# Side-chain swaps in a nanobody designed against an ArsR-type domain

Target, an HTH arsR-type domain-containing protein from Alphaproteobacteria: MGRLIVLAEDLLRLLGSTNRLRIVERLVAGECSVKTLEAELAIRQPTLSQQLGELRKAGLVIDRREAQSVHYSMAPDHIEQVQRVLSALNGADAQRSHKPKSETRPVHAAQFGRVLSD

Starting nanobody (VHH): QVQLVESGGGSVQAGGSLRLSCAASGSISSFYAMAWFRQAPGKGREGVAVIGKLTLYYDAVKGRFTISQDNAKNTLYLQMNSLKPEDTAMYYCAATPGGYSGSLPYLQGYMKYWGQGTQVTVSS

Predicted starting complex, target first:
């Protein structure tokens, strides 16, 4: 069975929010409860739920209810594409996570847009 | 109570083009997403393209098919170019007012409204 491929410009537009980007970065690593996302990312309610709602409304993430908890994960077909985009934004193709750098803006620059290299 | 009605299907030779339309009886701006699905004889129904916050295409049709919508006319479109015999199927319009997954195994189950389908036959 084939997969649905996200139009790249739409994905970049969706991820052009600091909070949505951080949430997606965490969820590509695995399923996570809303409570854990709030604690790990320090994104307070109601903002966290609003951003998760936007991602779910876009079809990028799926929610799963478990008793009184809500868990989010990446839609499976999109994990690889999202990982490639995140790598390009962070320059991870060259693997430069050891060396912090000066930053004059909070935006990211990538080969495809305005993401600044770290 | 939303009704979806497809039109524009037909028979064409390989390499040809068709444009499918899906007229909705209510405002399509209230949906989180609309989609085209297709079902070939003896096969399961599969997603073809989705339009919502993100636009998605089935990998086999990317670059050949274009999904679009006109909110003023409450109409969803599928422009199909460079048609191949394997594109032969009944094509269905669908819509969801709520959340959905862009993953094919789950996408169909999120769709609340469905049209009756329009046949596309590609020969040669």

In the starting design, CDR2 ran alongside the target's N-terminal strand and covered a largely hydrophobic patch around target V6, L14, A58 and L60. CDR3 lay against target G59, D77 and H78, and CDR1 reached target K57. All structures and binding effects described here were computed, and none were measured.

Each mutant was made from, and compared with, the best design up to that point, called the template. Numbering is sequential along each chain rather than by an antibody scheme, and residues belong to the nanobody unless marked as the target's.

Mutant 1 combined Y57K in CDR2 with Y100F in CDR3. Y57 had paired backbone to backbone with target I5, while Y100 had rested on target A58 and G59 and hydrogen-bonded to the backbone of the former. Introducing these swaps was predicted to lower binding sharply, and no reliable complex emerged. Phenylalanine lacks the hydroxyl needed for that bond, and lysine may have supported the strand pairing less well, but the two effects could not be separated.

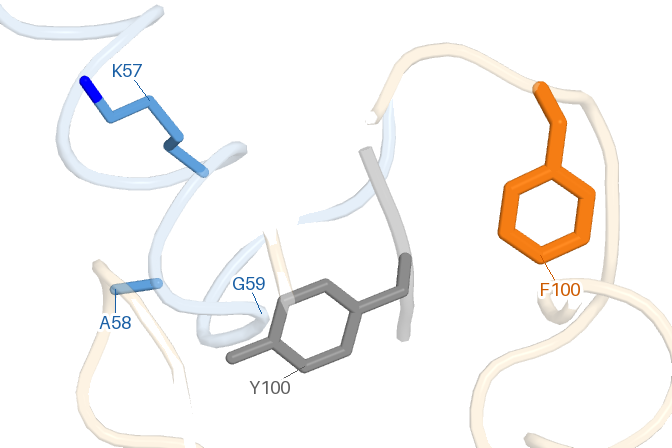
Y100F laid onto the template's pose near target K57, A58 and G59, with the old side chain gray, the new one orange and target residues blue. Throughout, dashed lines are the polar contacts of just the one model drawn; the text follows the consensus of the predictions, so the two can differ.

Mutant 2 carried L56Y, at a CDR2 leucine that had packed against target L4 and V6. The result was a steep fall in predicted binding. The nanobody could no longer be placed with confidence, plausibly because a rigid aromatic ring did not fit the space beside the target strand.

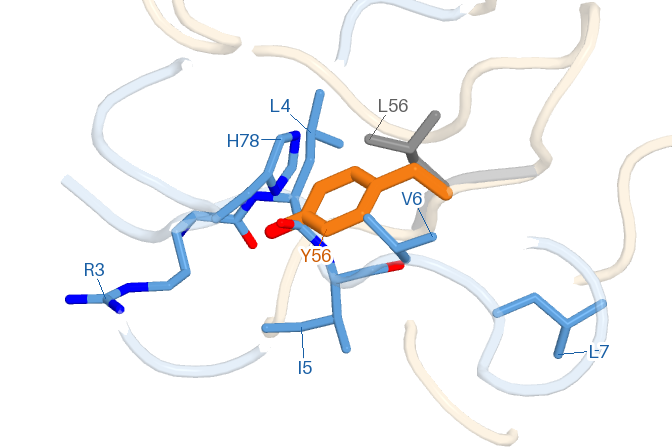
L56Y laid onto the template's pose, with target R3 through L7 and H78.

Mutant 3 carried Y32N in CDR1, where the tyrosine had leaned on target K57. The predicted binding outlook was positive, and this mutant became the template. N32 kept the contact and added a hydrogen bond to the backbone of target K57. The short amide probably suited an exposed backbone group at this helix end better than the large ring had.

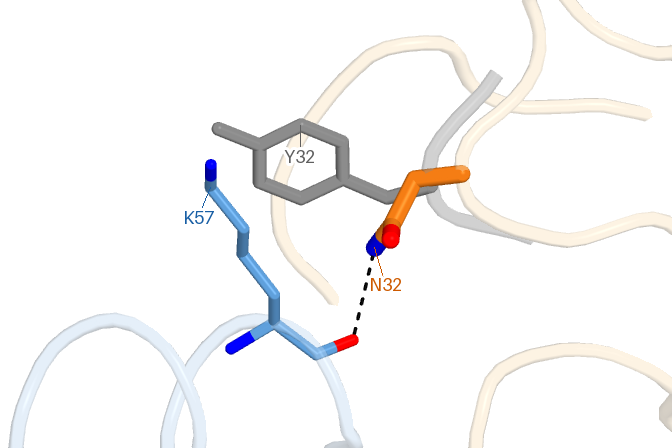
Y32N beside target K57.

Mutant 4 paired S103H with L104K in CDR3. S103 had touched target D77 and hydrogen-bonded to its backbone; L104 had packed on target R3 and L4 and bonded to target D77 through its own backbone. Computed affinity declined far below the template's. H103 lay against target P76 without the serine's bond, and K104 kept only the backbone bond. A new contact between L56 and target H78 evidently did not make up for the lost polar anchor and nonpolar packing.

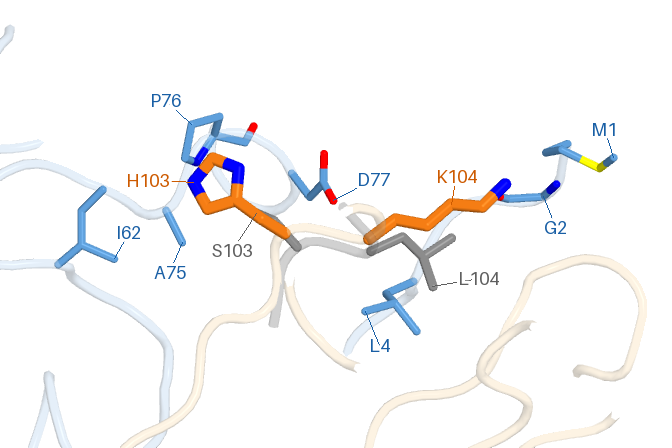
S103H and L104K with nearby target residues, including L4, P76 and D77.

Mutant 5 carried T55F in CDR2. The threonine had packed and paired backbones with target L7, and had engaged target D10 through both its backbone and its hydroxyl. The swap was predicted to weaken binding greatly, leaving no dependable pose. Phenylalanine cannot donate a side-chain hydrogen bond to the aspartate, and its bulk may also have disturbed the backbone pairing.

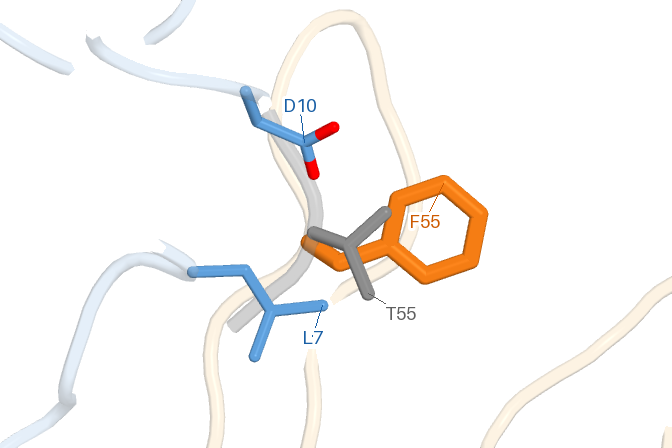
T55F next to target L7 and D10.

Mutant 6 combined K53I in CDR2 with Q108E in CDR3. In the template, K53 had formed a salt bridge with target E54 and touched target A58, whereas Q108 had made no lasting contact. Predicted binding improved, and both swaps were carried forward. I53 packed against target K57 and A58, and E108 stayed clear of the target. Nonpolar packing may have been worth more here than an exposed salt bridge, although an indirect contribution from E108 could not be excluded.

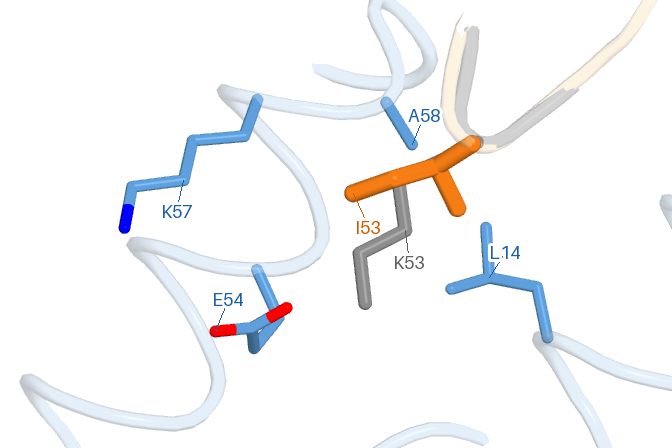
K53I with target L14, E54, K57 and A58.

Mutant 7 carried Y110I, at a CDR3 tyrosine that had only grazed target I62. The modelled outlook for binding was strongly negative. I110 made no steady contact, and although P105 reached target M1, other positions let go: N32 of target K57, L54 of target L60, and S103 of its bond to target D77. Such scattered losses suggested that the tyrosine helped to hold CDR3 in shape.

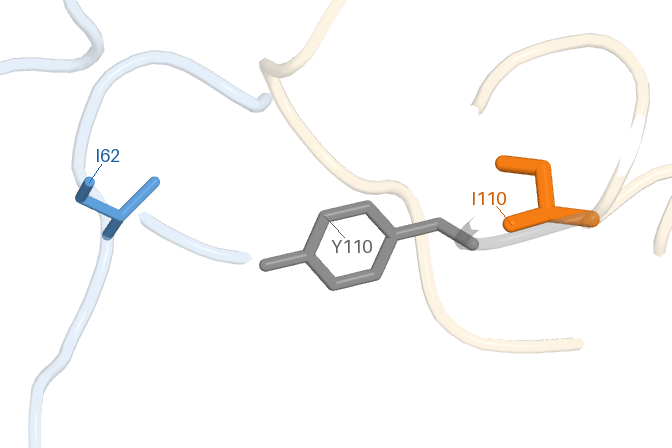
Y110I near target I62.

Mutant 8 carried L54S in CDR2. The leucine had sat among target V6, D10, L14, A58 and L60. Predicted affinity dropped far below that of the template, and no convincing pose was found. A small polar serine would probably have left this mostly hydrophobic hollow unfilled.

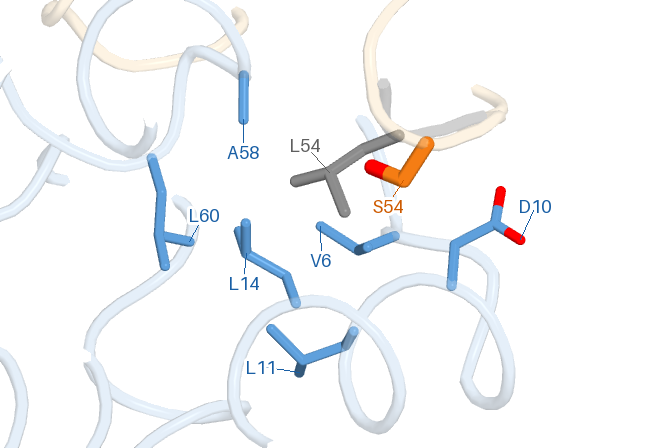
L54S laid onto the template's pose among target V6, D10, L11, L14, A58 and L60.

Mutant 9 combined G99P and S101V in CDR3. G99 had brushed target R56, and S101 had only skimmed target G59, I62 and A75. Introducing the pair was predicted to raise binding substantially, and it became the new template. P99 packed on target R56, while V101 packed on target I62 and was joined there by Y106. Proline may have stiffened the loop as valine supplied a nonpolar surface for the target's isoleucine, but neither swap was tested alone.

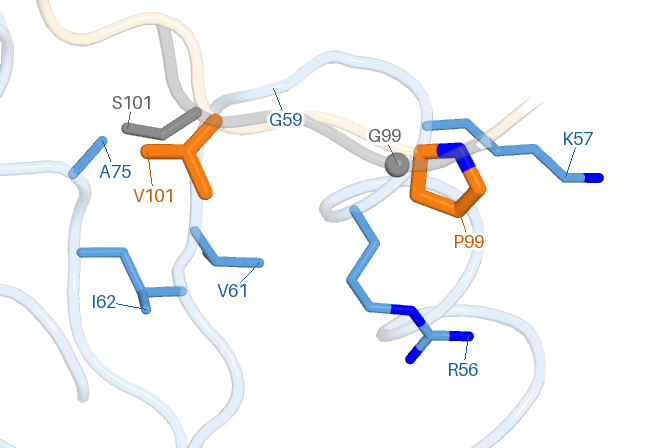
G99P and S101V with nearby target residues, including R56, G59, I62 and A75.

Mutant 10 carried L107Y, at a CDR3 leucine with only a glancing contact to target L4. Modelled binding deteriorated severely, and the complex was no longer well defined. So marginal a contact did not explain the loss, though the larger ring may have crowded the loop.

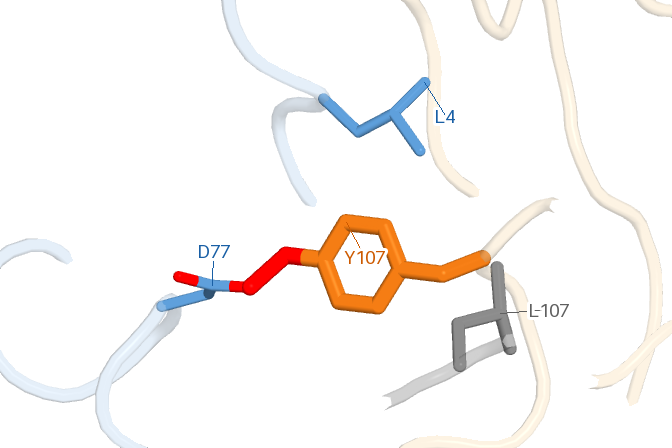
L107Y near target L4 and D77.

Mutant 11 paired Y100H with S103L. The side chains of Y100 and S103 had hydrogen-bonded to the backbones of target A58 and D77, respectively, and had packed nearby. The predicted outlook was very unfavorable, with no trustworthy pose. Histidine has a shorter reach than tyrosine and leucine has no polar group, so CDR3 may have lost both anchors at once.

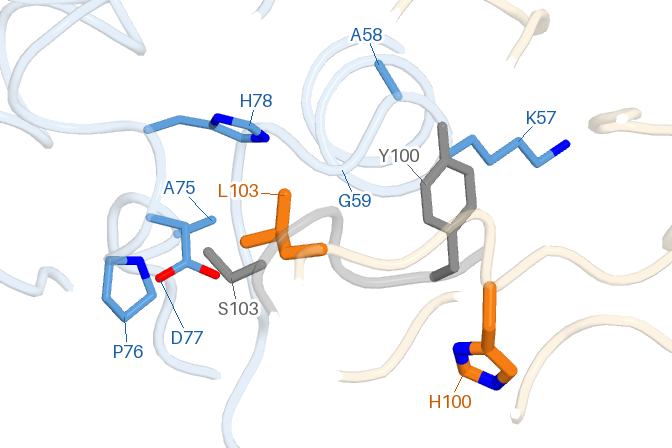
Y100H and S103L with target K57 through G59 and A75 through H78.

Mutant 12 carried T55Y, again replacing the threonine that held target L7 and D10. Computed affinity showed a large decline from the template, and the binding pose was uncertain. Tyrosine has a hydroxyl, but carries it much farther from the backbone. Together with T55F, this suggested that the position needed a compact side chain with its hydrogen-bond donor close in.

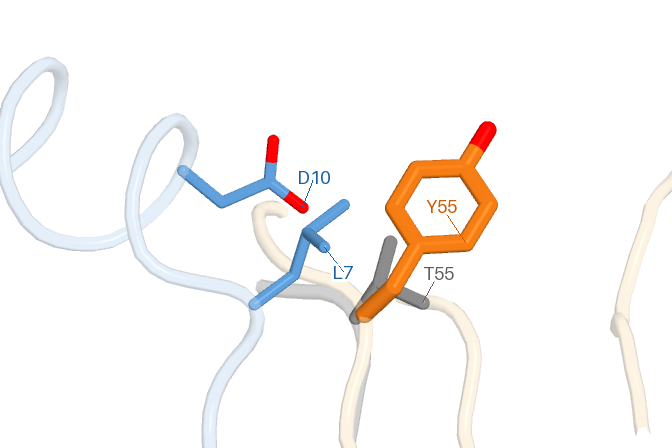
T55Y laid onto the template's pose beside target L7 and D10.

Mutant 13 carried V101G, removing the side chain that had packed on target I62. This swap was expected to reduce binding greatly. G101 made only a faint contact with target G59, G102 lost its backbone pairing with that residue, and Y106 left target I62, while L104 picked up target G2. The valine thus appeared to steady its neighbors as well as to pack, and P99 did not compensate for its absence.

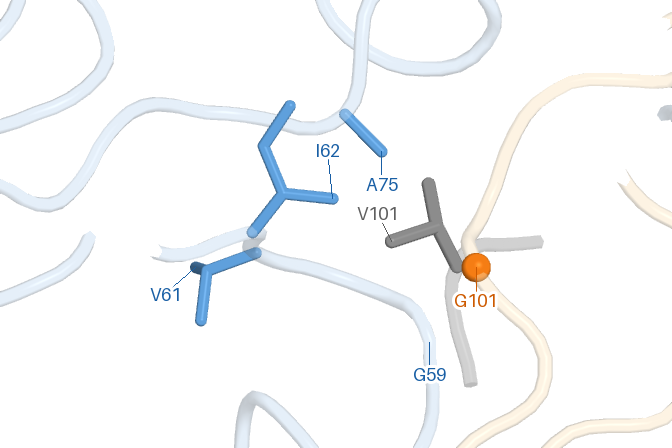
V101G with target G59, V61, I62 and A75.

Mutant 14 combined Y100G with L107I. Y100 had bonded to target A58 and lain across it and target G59, while L107 had scarcely reached target L4. Predicted binding worsened considerably. I107 did pack on target L4, but G100 merely grazed target R56. V101 lost target I62, G102 its pairing with target G59, and L54 its contact with target L60. Replacing the ring with a flexible glycine probably loosened the loop, although L107I may have contributed.

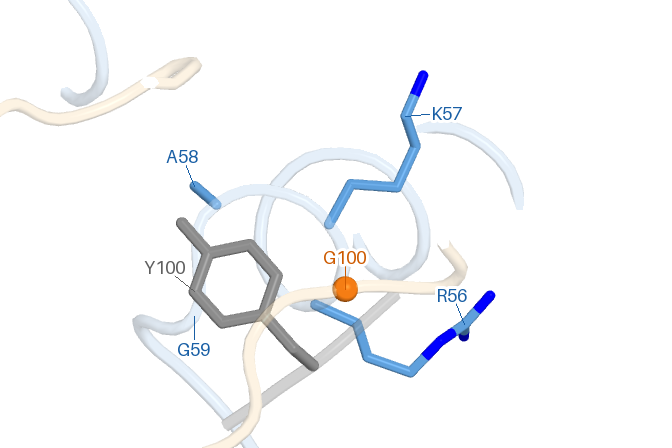
Y100G with target R56 through G59.

Mutant 15 paired I53L with L54G in CDR2. I53 had covered target K57 and A58, and L54 had filled the hollow lined by target V6, L14 and L60. The computed outlook for binding was very poor, and no credible complex was obtained. As with L54S, emptying the hollow was the likeliest cause; the effect of I53L alone remained unknown.

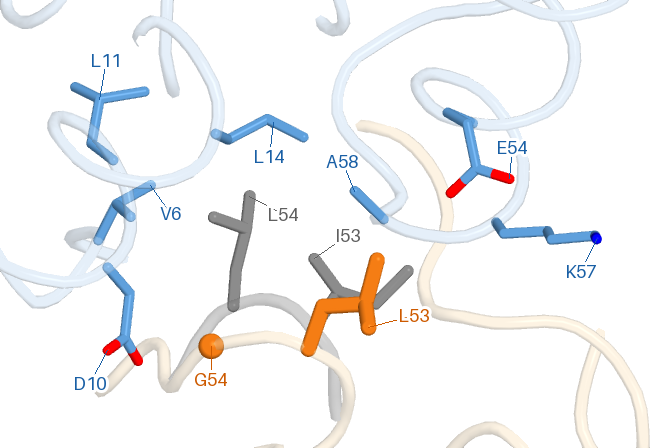
I53L and L54G laid onto the template's pose, with target residues including V6, L14, K57 and A58.

Mutant 16 combined I53K, a return to the original lysine, with S103I. I53 had packed on target K57 and A58, and S103 had bonded to the backbone of target D77. Predicted affinity declined from the template's. K53 regained the salt bridge with target E54, and I103 packed along target A75, P76 and D77 without the serine's bond. L104 also lost its bond to target D77, and Y106 left target I62 and P76. The isoleucine may have displaced this part of CDR3, though the lysine could have shared in the cost.

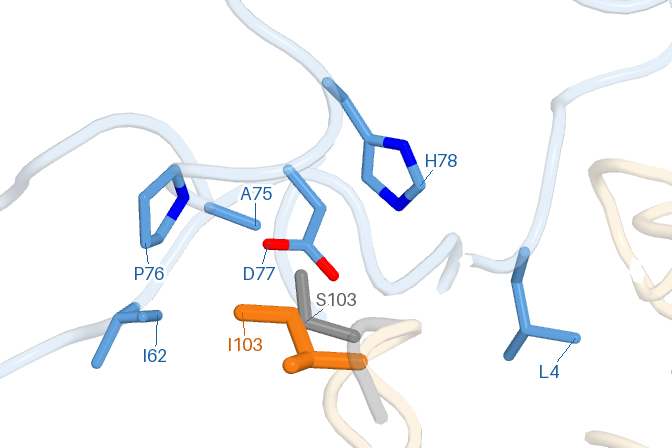
S103I with target L4, I62 and A75 through H78.

Mutant 17 paired L54I with L56M. L54 had occupied the hollow around target V6, L14 and L60, and L56 had touched target L4, V6 and H78. Introducing these swaps was predicted to leave binding about the same, and the template was retained. I54 kept the leucine's contacts apart from target L60, while M56 kept all of its predecessor's and added target G59. Nonpolar side chains of similar size seemed to be tolerated, at least in this combination.

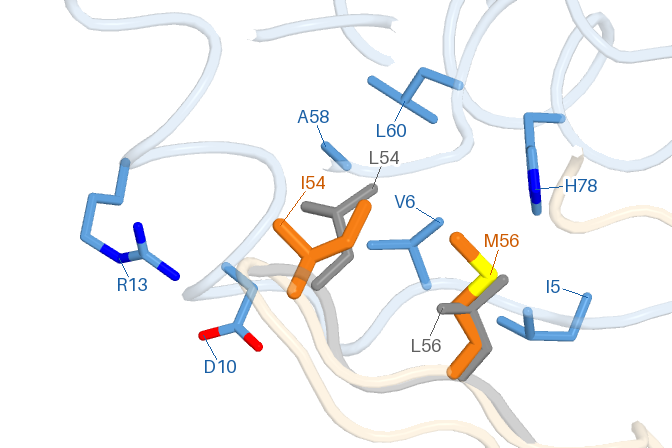
L54I and L56M with nearby target residues, including V6, D10, A58, L60 and H78.

The best design overall was mutant 9, which carried Y32N, K53I, G99P, S101V and Q108E. It had a confidently modelled interface and was predicted to bind far better than the starting nanobody.

Final sequence: QVQLVESGGGSVQAGGSLRLSCAASGSISSFNAMAWFRQAPGKGREGVAVIGILTLYYDAVKGRFTISQDNAKNTLYLQMNSLKPEDTAMYYCAATPGPYVGSLPYLEGYMKYWGQGTQVTVSS

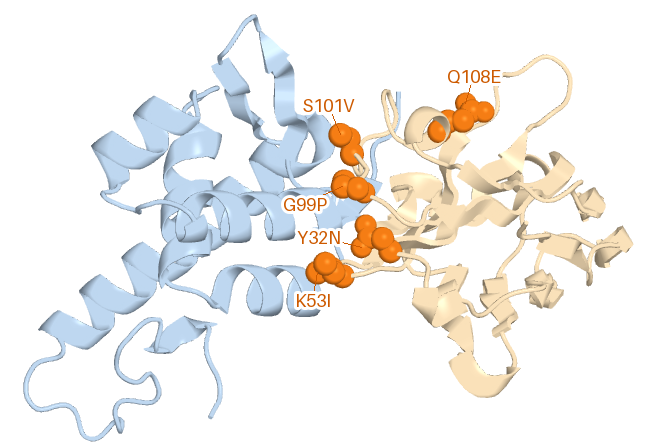
The final complex, with the target pale blue, the nanobody pale orange and side chains that differ from the start shown as orange spheres.

For this target, the predictions favored a CDR2 that paired with the N-terminal strand, through the backbones of T55, Y57 and D59 against target L7, I5 and R3. They favored a compact hydrogen-bond donor at 55 for target D10, and medium-sized nonpolar side chains at 54, for the hollow around target V6, L14 and L60, and at 56, beside target L4 and V6. Near target K57, asparagine was preferred at 32 and, less certainly, isoleucine at 53.

In CDR3, the predictions favored valine at 101 against target I62, alongside proline at 99 against target R56. They also supported keeping Y100 and S103 for their bonds to the target backbone, and L104 for its packing, although these were changed only in pairs. The swaps to avoid were aromatic rings at 55, 56 or 107, very small residues at 54 or 101, and isoleucine in place of Y110. Positions 107 and 110 hardly touched the target, yet predicted binding was highly sensitive to both.